# Designing an antibody against an archaeal Trm112 family protein

The target is a Trm112 family protein from a Nitrosopumilales archaeon, and the sequence used may be one domain of it.

Target sequence: MRRSMLDILACPIDKYYPLELIEIDTAEDKIIKENVIKEGILFCSQCSRFYPIIEEIPVMLPDELRDKEKDIQFLQKWQEKIPSKIIKNGNPWHL

The binding site is mostly helical and polar, running from target Q73 to K88 through a short loop at I82 and P83. A neighbouring strand adds target I24, D25 and T26. The binder is an antibody Fv, made of heavy-chain and light-chain variable domains.

Starting design: VH: EVQLVESGGGLVQPGGSLRLSCAASGFTFSTNGMTWVRQAPGKGLEWVSYIKYDGDIIYYADSVKGRFTISRDNSKNTLYLQMNSLRAEDTAVYYCARRIYESGLPHQYVWGQGTLVTVSS VL: DIQMTQSPSSLSASVGDRVTITCQASQDVNSLVNWYQQKPGKAPKLLIYDADNLATGVPSRFSGSGSGTDFTFTISSLQPEDIATYYCQQTFKFPRTFGQGTKVEIK

Co-folded model of the target and the binder:
Amino acid sequence: MRRSMLDILACPIDKYYPLELIEIDTAEDKIIKENVIKEGILFCSQCSRFYPIIEEIPVMLPDELRDKEKDIQFLQKWQEKIPSKIIKNGNPWHL
Amino acid sequence: EVQLVESGGGLVQPGGSLRLSCAASGFTFSTNGMTWVRQAPGKGLEWVSYIKYDGDIIYYADSVKGRFTISRDNSKNTLYLQMNSLRAEDTAVYYCARRIYESGLPHQYVWGQGTLVTVSS
Amino acid sequence: DIQMTQSPSSLSASVGDRVTITCQASQDVNSLVNWYQQKPGKAPKLLIYDADNLATGVPSRFSGSGSGTDFTFTISSLQPEDIATYYCQQTFKFPRTFGQGTKVEIK
């Protein structure tokens, strides 16, 4: 995900803007000469929902389309870098 | 160069207390979680405790819960382990450790050299 | 707590032999298993992270595989400097438990 996408992204549940970006793993794209977020979180401070960025793609789905097992595994994988407010109290689920 | 240096080990009687320190350098301590691992003489590795970078999430092994307290002082780049009510089975080399990864690079895991705690009558 | 059962507890092999060590988790740990090498009197060293990724500076003769509950660590061609004890560790849940270790010796 490019950081500039943050300018146009809102929470898919309550439409809150802007979302908070948590960068976990970034890389330079040699073609565009910019850093891209490979792994990260988009966080809604209004509803406390988190949306994983996996392999540069933000997973911005309503709760009923989310995969709980994959979301929990993502949180566990990155637990040391993800802010405690998300690990302890994030929606739709947390650790 | 990333370095972790443990100190504060020694000989103590059962029921006694020790405070271990782990001095960190060569990385941004305040953005990294820290772990204590111990190894009894001639035995395997035992995970002891973890503290998140902000101190808000802490975990203990059941064997030490209620007796040991992990803490950190980010202004001093130092990790602590307060060990109370020590038992003979707490005799071990104590390591502090930290996972390092940089985006797009293979992971590293840095261990200190360890400090020996001996609990004996 | 997740128990990690490591096999064998010790082995002896010749230089050039393929060495295989297994680790079984008591619960599904996804692929979140690390492998460590520890030489006598030294701190452990990370070799493999997240089941199958080589850590920084680790020779390609070391490899790992597995997911769920069954994990394998392999040394494709044993070298004299590989004499050590090897540990698996699950990193899926706290406490992040270790296997009992496997002592590897040269015949």

All structures and binding outcomes here are computed by a prediction model, and none is measured in an assay. Numbering is sequential along each chain and follows no standard antibody scheme. Each variant is compared with the parent sequence, meaning the best design so far.

## The heavy chain along target E80 to K88

The first variant carries heavy-chain D56T in CDR-H2, where the aspartate uses its backbone to hydrogen-bond with target K88. The mutation is predicted to be damaging, and the parent sequence stays. The model cannot place this variant reliably, so its contacts are unknown. Threonine could in principle form the same backbone bond, but it removes a negative charge near a lysine and may favor a different loop shape.

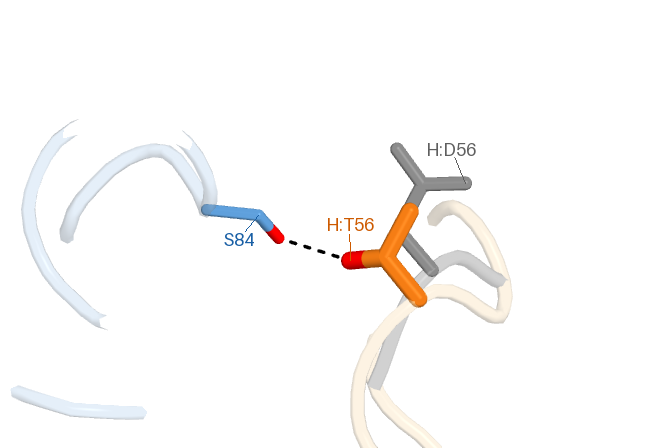
Heavy-chain D56T is shown with target S84, with the old side chain in gray, the new one in orange and the target in blue. These views use one predicted model apiece and draw its polar contacts as dashes; the text counts only contacts that most of the models share.

Heavy-chain G33K puts a long, positive side chain into CDR-H1, at a glycine that only grazes target E80. This variant ranks far worse and is discarded. It too lacks a dependable binding geometry. Pairing lysine with glutamate looks attractive on paper, but the position may simply have too little room.

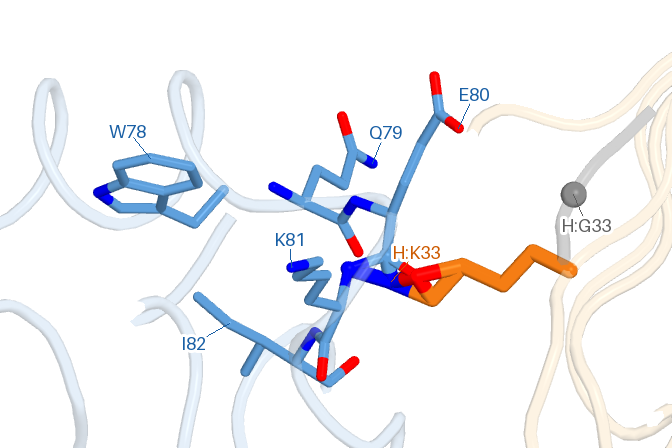
Heavy-chain G33K is shown with target W78, Q79, E80, K81 and I82.

The next variant combines heavy-chain K52H in CDR-H2 with light-chain F92Y in CDR-L3. The lysine hydrogen-bonds to the backbone of target Q79 and I82 and rests on S84, while the phenylalanine lies against target Q73 and Q76. Predicted affinity is higher, and both mutations enter the parent sequence.

Heavy-chain H52 gives up the bond to target Q79, keeps the I82 bond and S84 contact, and adds packing on E80. Heavy-chain D54 gains a hydrogen bond to the backbone of target S84, and light-chain Y92 covers the same glutamines as before. A compact, polar ring may suit the exposed target backbone, but the gain cannot be assigned to either mutation alone.

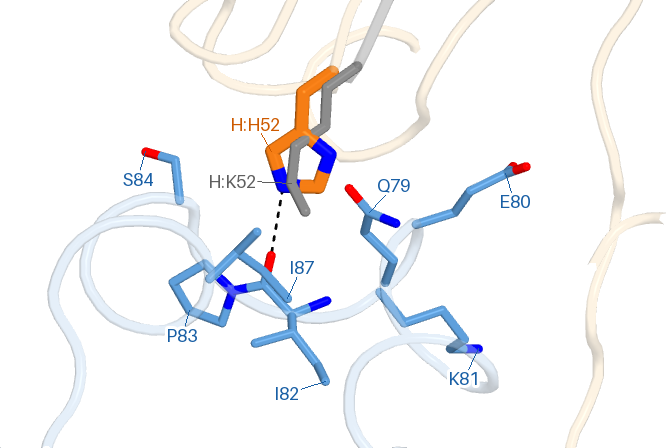
Heavy-chain K52H is shown with target Q79 through S84 and I87.

## CDR-L2 and CDR-H2

Light-chain D52S alters a CDR-L2 residue that has no consistent contact with the target. It is predicted to be tolerated, with essentially no change in rank, and is not carried forward. The serine makes no lasting contact either, which probably explains why removing the charge matters so little.

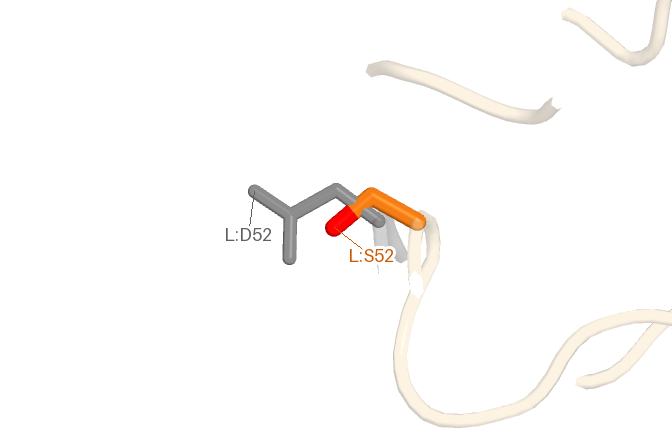
Light-chain D52S is shown with no target residue near enough to be drawn.

Heavy-chain H52Y replaces the histidine that lies against target E80 and S84 and bonds to the I82 backbone. By the model, the variant is much less likely to bind, so histidine stays.

The tyrosine still touches target S84, but it packs on Q79 and bonds to that residue's backbone in place of I82. Other heavy-chain contacts disappear: D54 with the target S84 backbone, D56 with target K88, and Y101 with target W78. Such scattered losses suggest that the broad ring shifts the interface in a way that neither histidine nor flexible lysine does.

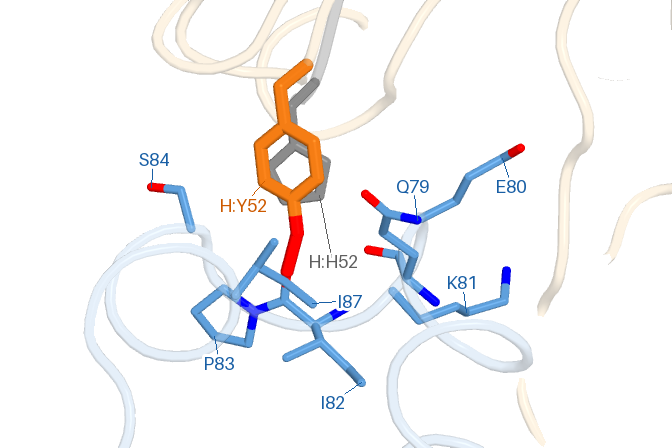
Heavy-chain H52Y is shown with target Q79 through S84 and I87.

## Charged residues around target Q79 and E80

Heavy-chain G104L and light-chain R96D are introduced together. The glycine, in CDR-H3, brushes target D25 and T26, and the arginine, in CDR-L3, packs on target E80 and forms a salt bridge with it. The pair is far inferior by the score and is dropped.

No trustworthy structure of the complex emerges. Aspartate would turn attraction to target E80 into repulsion, and leucine might crowd the strand or distort its own loop. Either could account for the result.

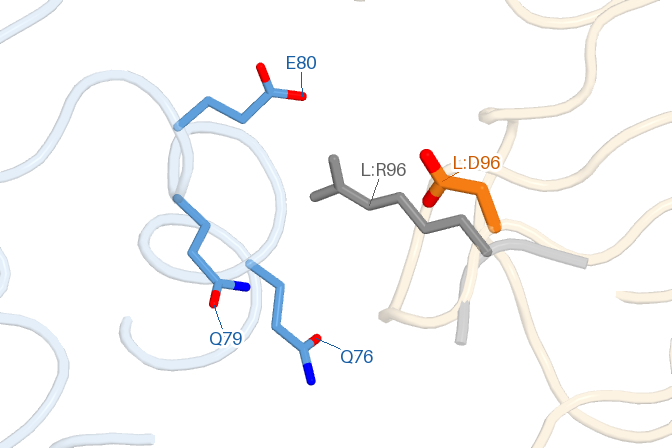
Light-chain R96D is shown with target Q76, Q79 and E80.

Heavy-chain I57R adds a charge to CDR-H2, where isoleucine sits against target S84, I87 and K88. Predicted affinity is about the same, and the parent sequence is kept.

Arginine preserves that packing and adds hydrogen bonds to target S84 and the backbone of Q79 and I82. However, heavy-chain D56 loses its bond to target K88, heavy-chain Y59 its bond to target Q79, and heavy-chain S103 its packing on target D25. Heavy-chain R98 also comes close to the like-charged target K81. The gains and losses appear to cancel, which shows why a mutation must be judged across the whole interface.

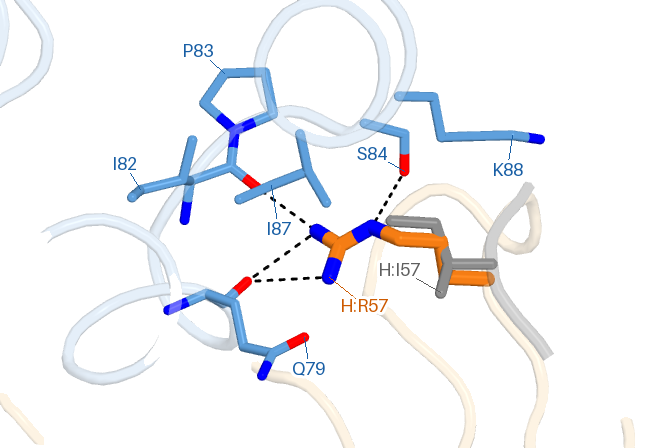
Heavy-chain I57R is shown with target Q79, I82, P83, S84, I87 and K88.

## CDR-L1 beside target Q73

Light-chain N30F changes an asparagine that hydrogen-bonds to target Q73 in the starting design but makes only marginal contact in the current parent sequence. The mutation is predicted to be advantageous and is carried forward.

Phenylalanine packs on target Q73, and heavy-chain Y59 gains packing on target Q79. Although glutamine is polar, its methylene groups and flat amide offer a surface for an aromatic ring. Covering that surface is probably worth more than an unreliable hydrogen bond.

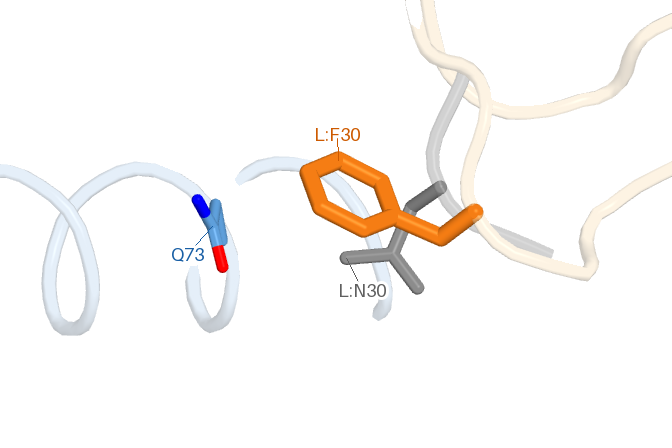
Light-chain N30F is shown with target Q73.

## CDR-H3 between the strand and the helix

One variant pairs heavy-chain Y101V with light-chain Y92T. The heavy-chain tyrosine hydrogen-bonds to target D25 and lies against D25, W78 and K81, while the light-chain tyrosine covers target Q73 and Q76. The variant ranks level with the parent sequence, and neither mutation is adopted.

Valine keeps the same packing partners and trades the target D25 bond for one from its own backbone to K81. Threonine leaves target Q73, stays on Q76 and bonds through its backbone to Q79. Heavy-chain N32 and Y53 now pack on target K81, and heavy-chain G33 forms a backbone bond with target E80. Against this, heavy-chain Y59 loses target Q79 and heavy-chain S103 loses target D25. The interface seems to settle into a different but comparable arrangement.

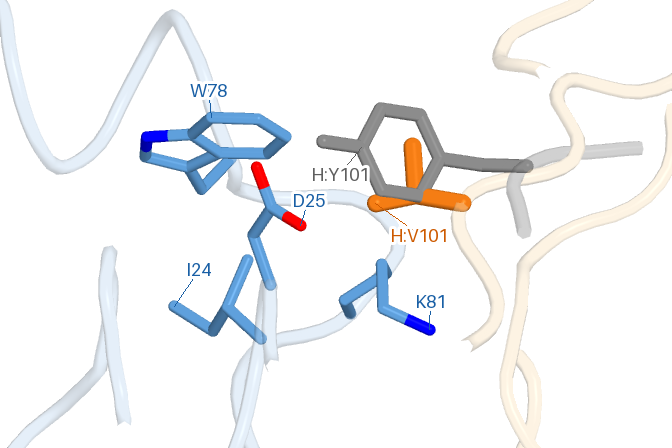
Heavy-chain Y101V is shown with target I24, D25, W78 and K81.

Heavy-chain Y101G, made alone, removes the side chain spanning target D25, W78 and K81. Predicted affinity is lower, so tyrosine remains. Glycine offers only a backbone hydrogen bond to target K81, and heavy-chain S103 no longer packs on target D25. The likely cost is the loss of nonpolar packing, which both tyrosine and valine supply.

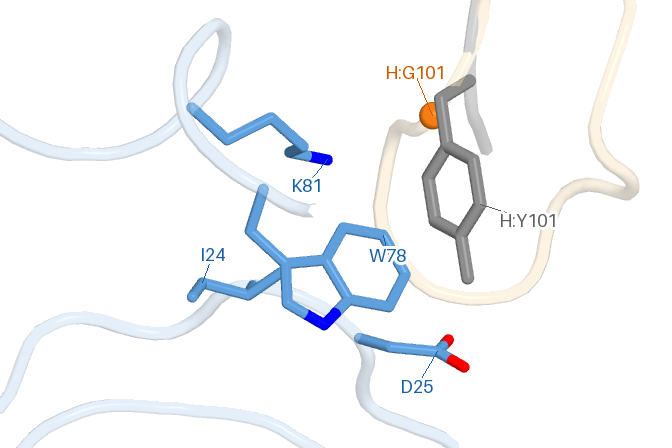
Heavy-chain Y101G is shown with target I24, D25, W78 and K81.

Heavy-chain Y101R changes the same tyrosine, this time together with light-chain Y92L at the ring covering target Q73 and Q76. The combination is predicted to be severely damaging and is set aside.

Arginine packs on target K77 and W78, bringing its positive charge close to that of K77, and leucine retains only target Q76. Heavy-chain R99 gains a salt bridge with target E80. Charge repulsion and reduced packing are both plausible causes, and this variant cannot separate them.

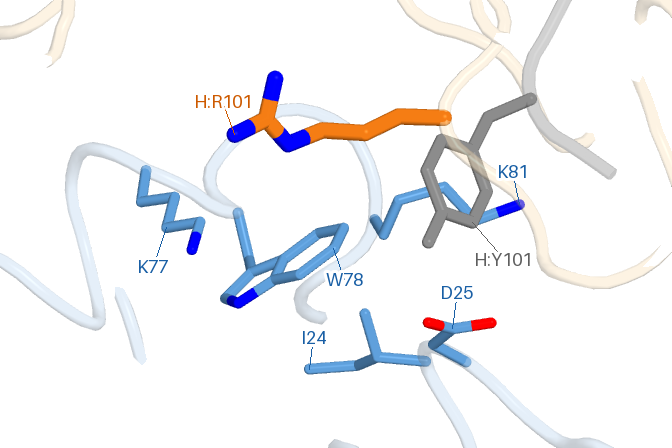
Heavy-chain Y101R is shown with target I24, D25, K77, W78 and K81.

Heavy-chain Y101K is a single mutation of the tyrosine that contacts target D25, W78 and K81. The result is a far worse rank, and the parent sequence is unchanged.

Lysine forms a salt bridge with target D25 and a backbone bond to K81, but loses the tyrosine's packing. Heavy-chain H52, Y53 and R99 register contacts with target S84, P83 and the K77 backbone, respectively, while heavy-chain D56 and Y59 let go of target K88 and Q79. Taken together, the variants at this position suggest that it needs an uncharged side chain that packs. Between a tryptophan and lysines, a salt bridge appears to be a poor substitute.

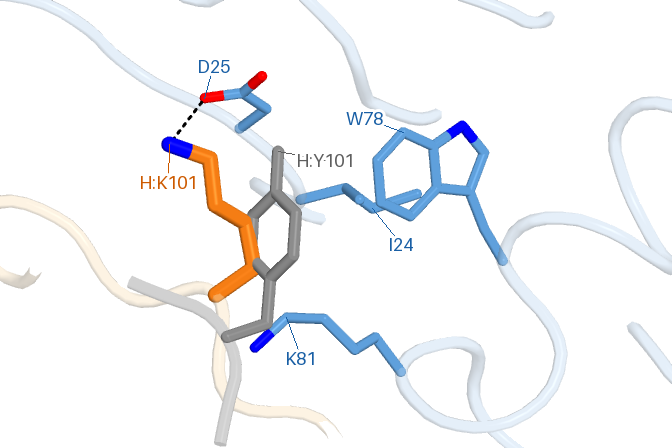
Heavy-chain Y101K is shown with target I24, D25, W78 and K81.

## CDR-H2 and the CDR1 loops along the helical face

Heavy-chain I57L moves the branch point of the side chain resting on target S84, I87 and K88. This variant is superior by the score and becomes the parent sequence.

Leucine keeps target I87 and K88 and reaches Q79, leaving S84 to pack against heavy-chain H52. Its shape probably fits this surface better than that of isoleucine, and it avoids the losses elsewhere that accompany arginine.

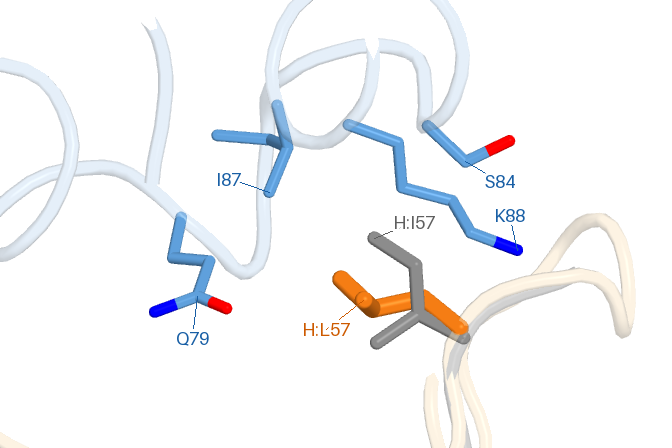
Heavy-chain I57L is shown with target Q79, S84, I87 and K88.

Heavy-chain N32D in CDR-H1 is combined with heavy-chain Y53W in CDR-H2. The asparagine has no stable target contact, and the tyrosine only skims target E80 through P83. By the model, binding is about as likely as before, and the pair is not retained.

Aspartate forms a salt bridge with target K81, and tryptophan packs on target P83 and bonds to the E80 backbone. Light-chain Y92, however, loses target Q73. That loss, or the cost of stripping water from the new polar partners, may offset the gains.

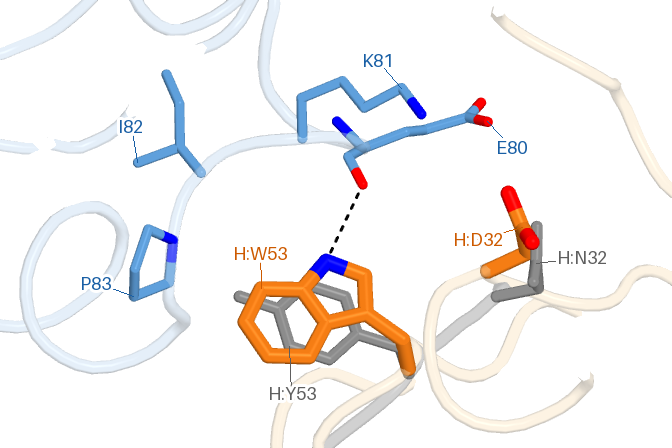
Heavy-chain Y53W and N32D are shown with target E80, K81, I82 and P83.

Light-chain L32Y enlarges the CDR-L1 residue that rests on target K77. The mutation is predicted to be neutral, and leucine stays. Tyrosine packs on the same lysine and finds no further partner, so its extra size seems to add nothing.

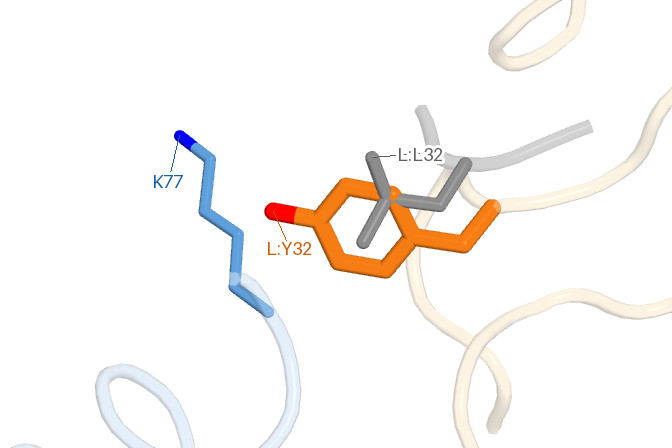
Light-chain L32Y is shown with target K77.

## What the target wants from a binder

The best design carries heavy-chain K52H and I57L with light-chain N30F and F92Y. It ranks far better than the starting design, and the model is confident in its interface.

Final design: VH: EVQLVESGGGLVQPGGSLRLSCAASGFTFSTNGMTWVRQAPGKGLEWVSYIHYDGDLIYYADSVKGRFTISRDNSKNTLYLQMNSLRAEDTAVYYCARRIYESGLPHQYVWGQGTLVTVSS VL: DIQMTQSPSSLSASVGDRVTITCQASQDVFSLVNWYQQKPGKAPKLLIYDADNLATGVPSRFSGSGSGTDFTFTISSLQPEDIATYYCQQTYKFPRTFGQGTKVEIK

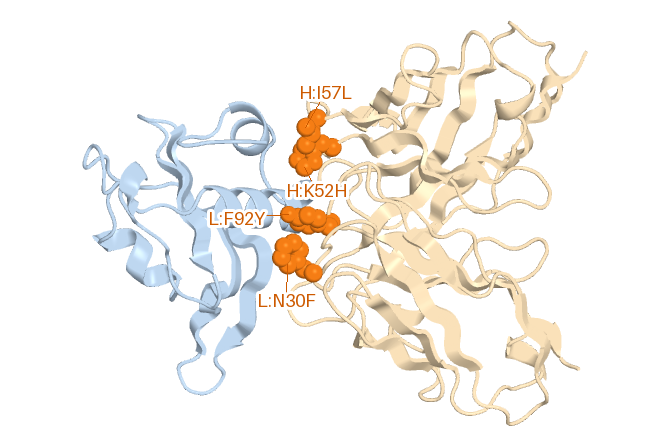
The final complex is shown with the target in pale blue, the binder in pale orange and the side chains that differ from the start as orange spheres.

Along target Q79 to K88, the predictions favor a closely fitted CDR-H2. Heavy-chain H52 supplies a compact ring that bonds to the target I82 backbone, and heavy-chain L57 provides nonpolar packing on target Q79, I87 and K88. Heavy-chain D54, D56 and Y59 add hydrogen bonds to target S84, K88 and Q79, respectively. Target E80 is met by packing from heavy-chain Y50 and light-chain F94, and by the positive charge of light-chain R96.

Across target D25, W78 and K81, the predictions favor an uncharged packing residue such as tyrosine at heavy-chain 101, with heavy-chain S103 bonding to the target T26 backbone. Around target Q73 and Q76, they favor an aromatic ring at light-chain 30, accompanied in the best design by light-chain Y92 and K93. Leucine at light-chain 32 is enough for target K77.

The predictions argue against lysine at heavy-chain 33, tyrosine at heavy-chain 52, threonine at heavy-chain 56, and glycine or a positive charge at heavy-chain 101. Reversing the charge of light-chain R96 and enlarging heavy-chain G104 are also suspect, although they are tested only together. Throughout this site, a new hydrogen bond or salt bridge offers little predicted benefit when existing contacts are lost in exchange.